Student: The target is a putative transcriptional regulator from Synechococcus sp. PCC 7502, and a nanobody is modelled against a mostly helical patch on it.

Target sequence: MVTSHQSAKLIKELRYRLGMTQEQFAVQLGVTVSAVNRWENGKVQPSPLALRAMEYLANKDHAMADA

Starting nanobody: EVQLQASGGGLVQAGGSLRLSCAASGRTSSILLTAWFRQAPGKEREFVTAISQLSGRTSYTDSVKGRFTISRDNAKNTVYLEMNSLKPEDTAVYYCATAKAVGDRLGRVTGDYDYWGQGTQVTVSS

The predicted pose of the binder on its target:
Amino acid sequence: MVTSHQSAKLIKELRYRLGMTQEQFAVQLGVTVSAVNRWENGKVQPSPLALRAMEYLANKDHAMADA
Amino acid sequence: EVQLQASGGGLVQAGGSLRLSCAASGRTSSILLTAWFRQAPGKEREFVTAISQLSGRTSYTDSVKGRFTISRDNAKNTVYLEMNSLKPEDTAVYYCATAKAVGDRLGRVTGDYDYWGQGTQVTVSS
Repeated sequence: MVTSHQSAKLIKELRYRLGMTQEQFAVQLGVTVSAVNRWENGKVQPSPLALRAMEYLANKDHAMADA
Repeated sequence: EVQLQASGGGLVQAGGSLRLSCAASGRTSSILLTAWFRQAPGKEREFVTAISQLSGRTSYTDSVKGRFTISRDNAKNTVYLEMNSLKPEDTAVYYCATAKAVGDRLGRVTGDYDYWGQGTQVTVSS
């Protein structure tokens, strides 16, 4: 709850780095767009499973072409 | 562009404790993995521990398990290394490093890391 705001910044920065809309990000993670929107607005903390999935998306092999 | 400042090193007797700090500035929202490495004289820089900024998962090299604890304070953009039961073999310059990606094994080699801090000396006397 209190930490939801801190996760929101990390999540939004990751999504931007990947060049994804909230909808695209939700598809990649297997969640609703509403869930992504609520994470990024600090309304709810992602589940441990969702956080793990985000780590896979951020993996250097997938992320190295973002820049 | 991330800047890292490691601090908290010093001289301590065997069995003692120290707490190292790695303060990050710049584009800190890009940091997804933070690690501590150490380098003793005449040796290569070796992995000590890492923490994922997304999940909070941690990894430790075997020689420090049960003695060292990595933790984070996201409000201060700072990662800590609490070192207890220090031994002379822990003597080294300690470096913090960060990465924009989190591998399944949390990055065990220097090449996994994008930004490096200046080291802080830890000396453990017998």

How do they meet?

Tutor: Numbering runs sequentially along each chain, not by an antibody scheme. In the binder's CDR1, R27 pairs with target E13. In CDR2, S52, S55 and R57 converge on target E55, while CDR3 reaches target R17, R52, E55 and N59. All structures and binding effects here are computed, and none has been checked experimentally.

Student: What does the first trial, A101T in CDR3, do?

Tutor: Predicted binding is stronger, so the edit is kept. Alanine rests against target N59, whereas threonine meets target H62, perhaps through its extra reach.

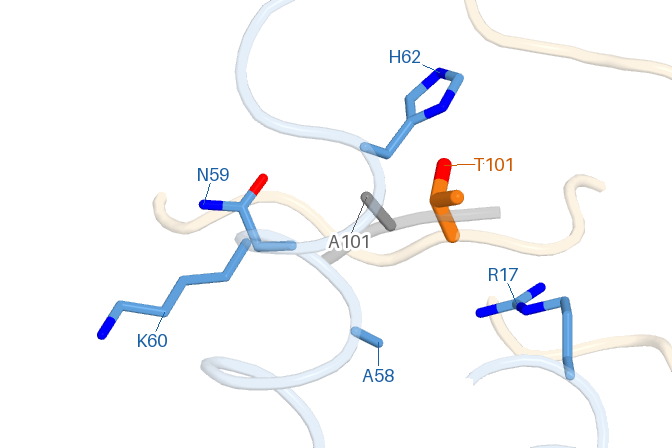
A101T beside target N59 and H62, with the old side chain gray, the new one orange and target residues blue. Each close-up shows one of several predicted models, with close polar atoms joined by dashes; only those that persist from model to model count as bonds in the text.

Student: Building on that, what about Q53M/S55T in CDR2?

Tutor: Computed binding goes up, and both edits carry forward. Binder position 53 only grazes target L10 either way. T55 loses serine's backbone hydrogen bond but still hydrogen-bonds to target E55, and adds packing against target L51, R52 and E55. Its methyl group plausibly helps, though neither edit is isolated.

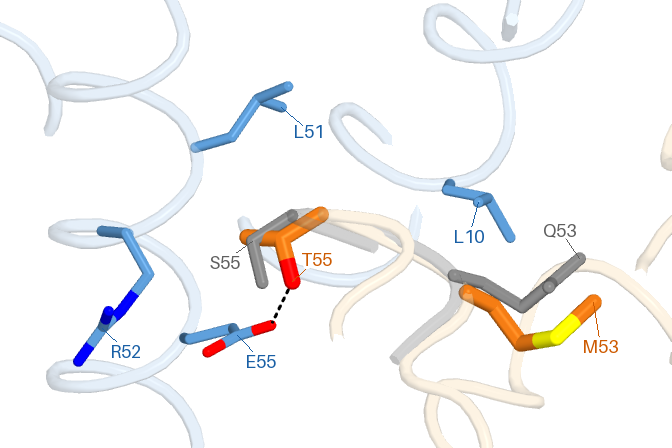
Q53M/S55T with target L10, L51, R52 and E55.

Student: And R57Y, in the same loop?

Tutor: It is predicted to be very damaging and is dropped. Arginine forms a salt bridge with target E55, despite lying against the similarly charged target R52. Tyrosine cannot supply that charge, which may be why the variant has no reliable placement.

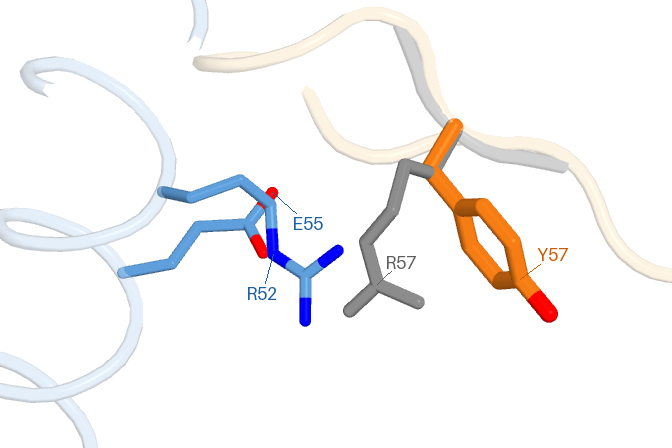
R57Y overlaid on the earlier design's pose, with target R52 and E55.

Student: How does S30D/L32A in CDR1 fare?

Tutor: It greatly underperforms the best design so far in silico. Binder S30 brushes target E13 and R17, and L32 brushes target L14, R17 and A58. The variant's position is uncertain. Aspartate might repel E13, or the loop might need leucine's bulk.

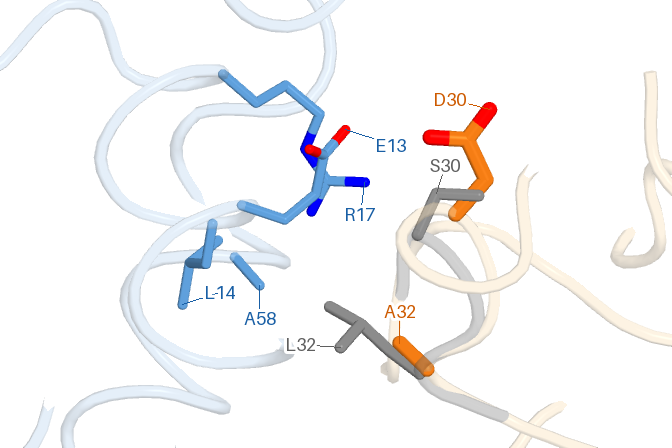
S30D/L32A superimposed on the earlier pose, with target E13, L14, R17 and A58.

Student: What about L54K/T55I in CDR2?

Tutor: Predicted binding is far weaker, with no convincing docked arrangement. Binder L54 normally lies against target M54 and E55. Lysine puts a charge into that packed spot, while isoleucine removes the hydroxyl T55 can offer target E55. Either could be responsible.

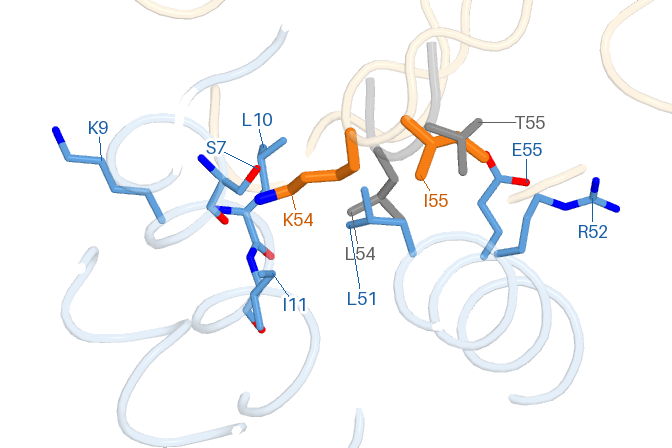
L54K/T55I laid onto the earlier pose, with target L10, L51, R52 and E55.

Student: And G103F in CDR3?

Tutor: Computed binding goes down. Glycine scarcely meets target N59, and phenylalanine gains a backbone hydrogen bond to it, so the contacts don't explain the decline.

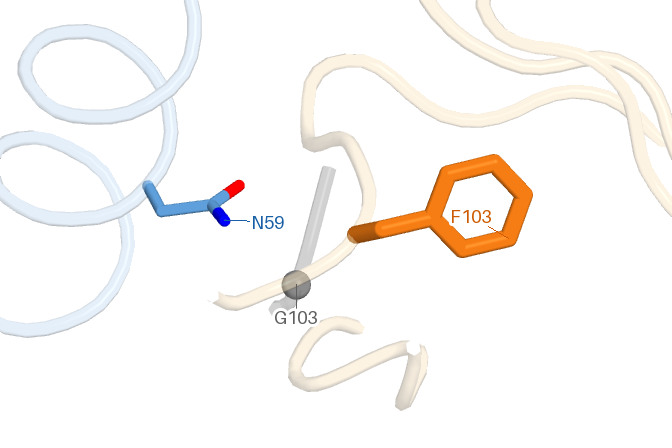
G103F with target N59.

Student: What happens with T101S/V109K, also in CDR3?

Tutor: The pair is predicted to be advantageous and joins the best design so far. Serine sits against target H62 as threonine does, and binder position 109 has no lasting target contact before or after. The contacts leave the gain unexplained.

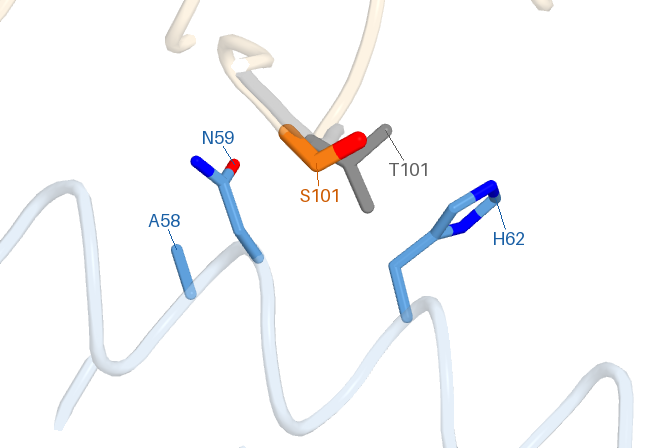
T101S with target A58, N59 and H62.

Student: How about S30G in CDR1?

Tutor: That variant is predicted to bind more weakly. Both residues only skim the target, but binder R27 loses its salt bridge to target E13, and binder S29 leaves target K9. Glycine's flexibility may unsettle the loop.

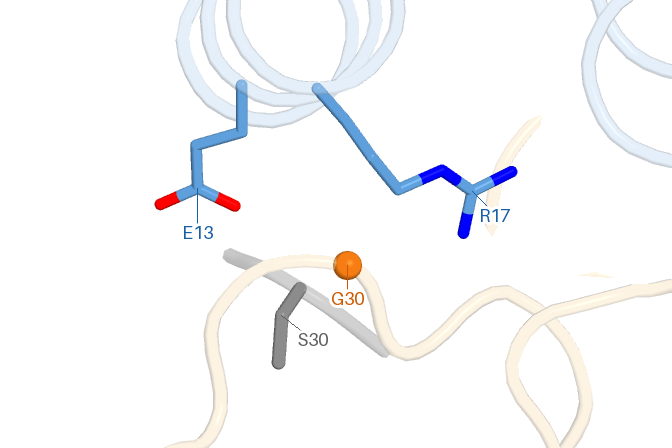
S30G with target E13 and R17.

Student: And S29A/S52N, spanning CDR1 and CDR2?

Tutor: Computed binding falls sharply. Beforehand, binder S29 touches target K9 and E13, and binder S52 hydrogen-bonds to target E55. Afterwards, no trustworthy pose emerges. Both edits remove a small hydroxyl side chain, and either loss may matter.

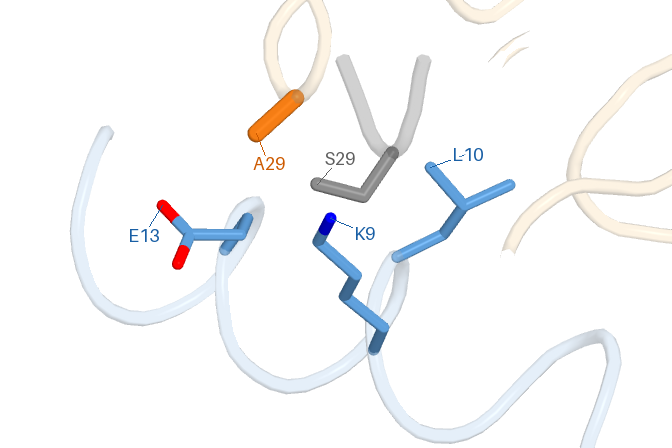
S29A with target K9, L10 and E13.

Student: What does I31P/R57M do in those loops?

Tutor: Predicted binding is much weaker. Binder position 31 stays marginal to target L10, but methionine forfeits the salt bridge to target E55. CDR1 contacts shift too: S30 gains hydrogen bonds to target E13 and R17, while R27 releases target E13 and S29 releases target K9. Lost charge pairing and proline's rigidity are both plausible causes.

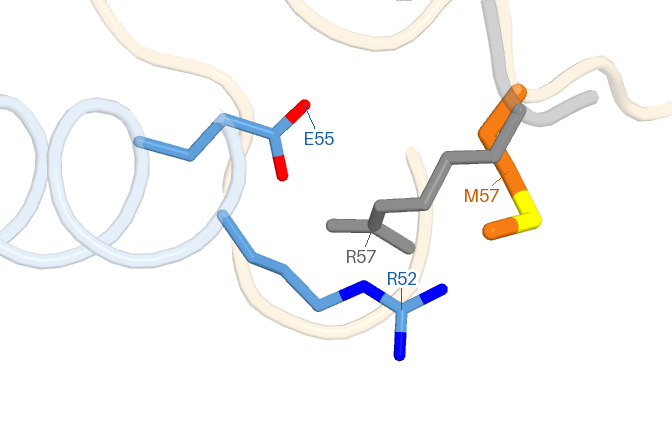
R57M with target R52 and E55.

Student: And R27G/L54M?

Tutor: It underperforms badly in silico. Glycine gives up the CDR1 salt bridge to target E13, and binder S29 loses target K9. Methionine still packs against target M54 and E55, trading target L10 for L51, and binder framework D73 gains a hydrogen bond to target Q6. I suspect the missing bridge, but the edits aren't separated.

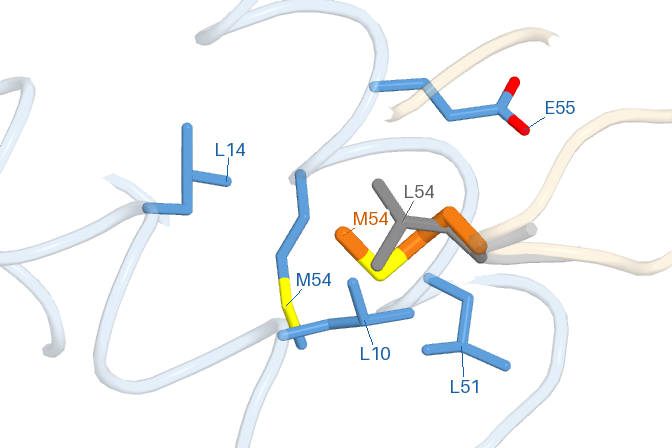
L54M with target L10, L51, M54 and E55.

Student: What about R57S alone?

Tutor: Computed binding drops. Serine makes no sustained target contact, losing both the bridge to target E55 and the packing against target R52. Together with the tyrosine and methionine variants, this suggests that the position needs a long, positive side chain.

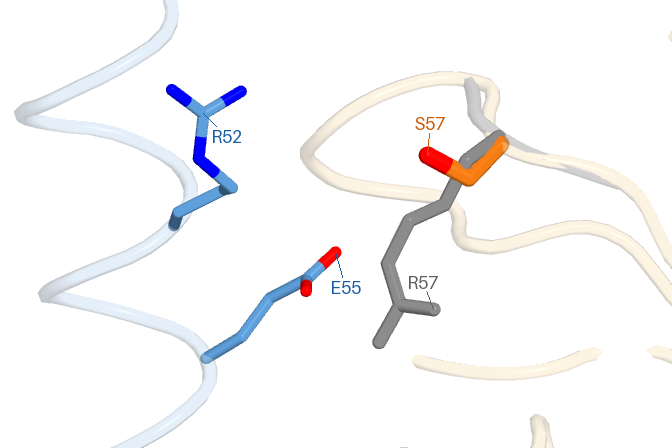
R57S with target R52 and E55.

Student: How does S101L in CDR3 compare?

Tutor: It is predicted to be damaging, so serine stays. Leucine exchanges target H62 for target A58 and K60. Binder V102 gains a backbone bond to A58, and contacts with target R17 grow, but binder V102 and G103 lose backbone hydrogen bonds to target N59. The bulkier residue may seat the loop less favorably.

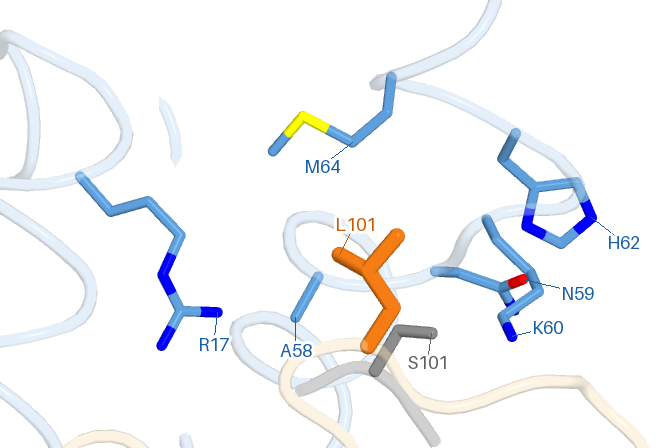
S101L with target R17, A58, N59, K60 and H62.

Student: And next door, V102E/G103H?

Tutor: This design is predicted to bind more tightly, and both edits are retained. The old residues make backbone hydrogen bonds to target N59. E102 instead bonds backbone to backbone with target A58 and K60, while H103 lies against target K60 and D61 and hydrogen-bonds to D61. Binder D104 picks up target N59, S101 moves from target H62 to K60, and framework N74 leaves target Q6. The new network seemingly outweighs placing E102 near the negative target E55, though neither edit earns individual credit.

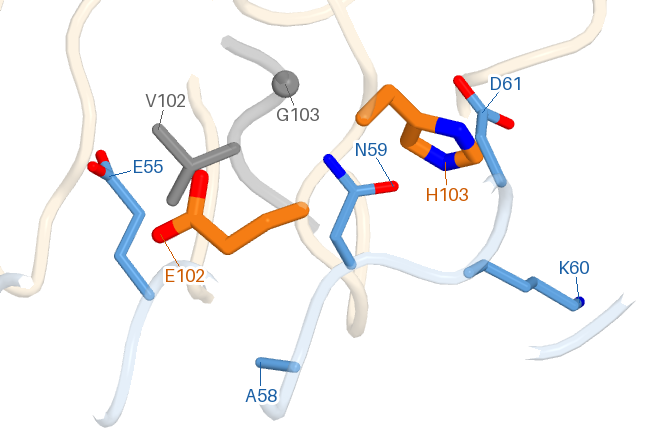
V102E/G103H with target E55, A58, N59, K60 and D61.

Student: What comes of S29G/S30R in CDR1?

Tutor: Predicted binding is weaker. Glycine only grazes target K9, where serine packs. Arginine still meets target E13 but lacks S30's backbone hydrogen bond to target R17. New contacts from binder L54 to target L10 and binder N74 to target Q6 apparently don't compensate.

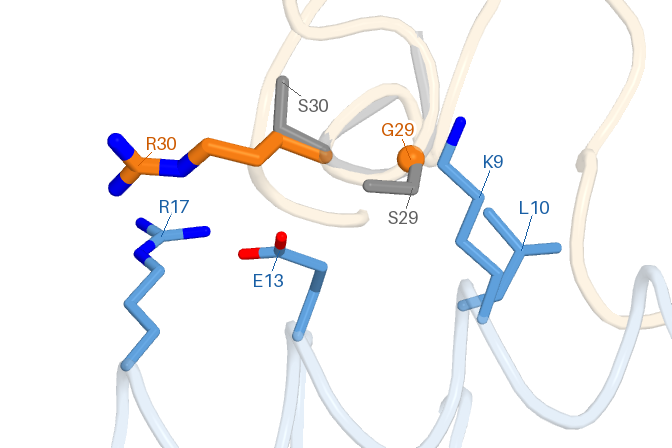
S29G/S30R with target K9, L10, E13 and R17.

Student: And L54Y/S101A, in CDR2 and CDR3?

Tutor: Computed binding goes down steeply, and the nanobody cannot be placed with confidence. Previously, L54 fits against target M54 and E55, and S101 against target K60. Tyrosine may be too bulky, but the lost serine hydroxyl could also contribute.

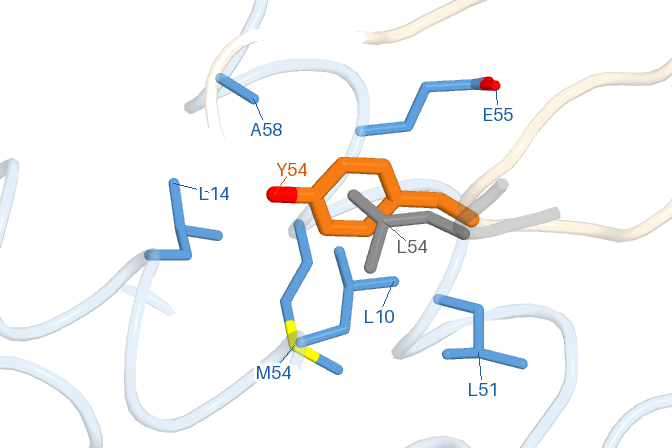
L54Y with target L10, L51, M54 and E55.

Student: Which design is best overall?

Tutor: The one carrying Q53M/S55T/A101S/V102E/G103H/V109K. It far outperforms the start in silico, and its interface is confidently modelled.

Final sequence: EVQLQASGGGLVQAGGSLRLSCAASGRTSSILLTAWFRQAPGKEREFVTAISMLTGRTSYTDSVKGRFTISRDNAKNTVYLEMNSLKPEDTAVYYCATAKSEHDRLGRKTGDYDYWGQGTQVTVSS

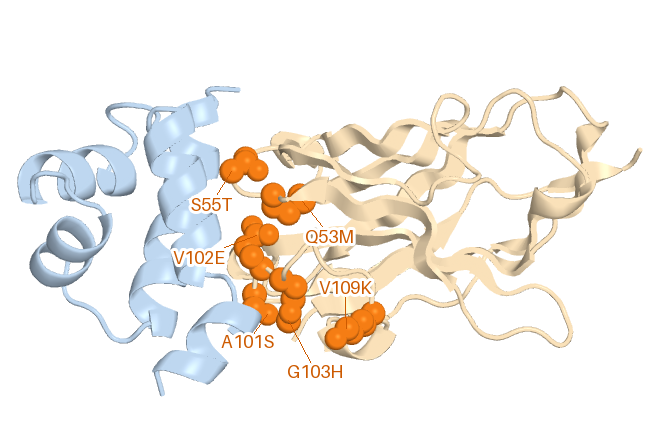
The final complex, with the target pale blue, the binder pale orange and side chains differing from the start as orange spheres.

Student: So what does this target want from a binder?

Tutor: The predictions favor surrounding target E55 with CDR2 partners: small hydroxyl side chains at binder positions 52 and 55, arginine at 57, and leucine at 54 against target M54. In CDR1, they favor R27 paired with target E13, plus serines at 29 and 30. In CDR3, they favor a small polar residue at 101, with E102, H103 and D104 hydrogen-bonding along target A58 to H62.

They disfavor removing the charge at binder position 57, glycine at 30, leucine at 101 and phenylalanine at 103. Lysine or tyrosine at 54 and losing R27 also look risky, although that evidence comes only from paired edits.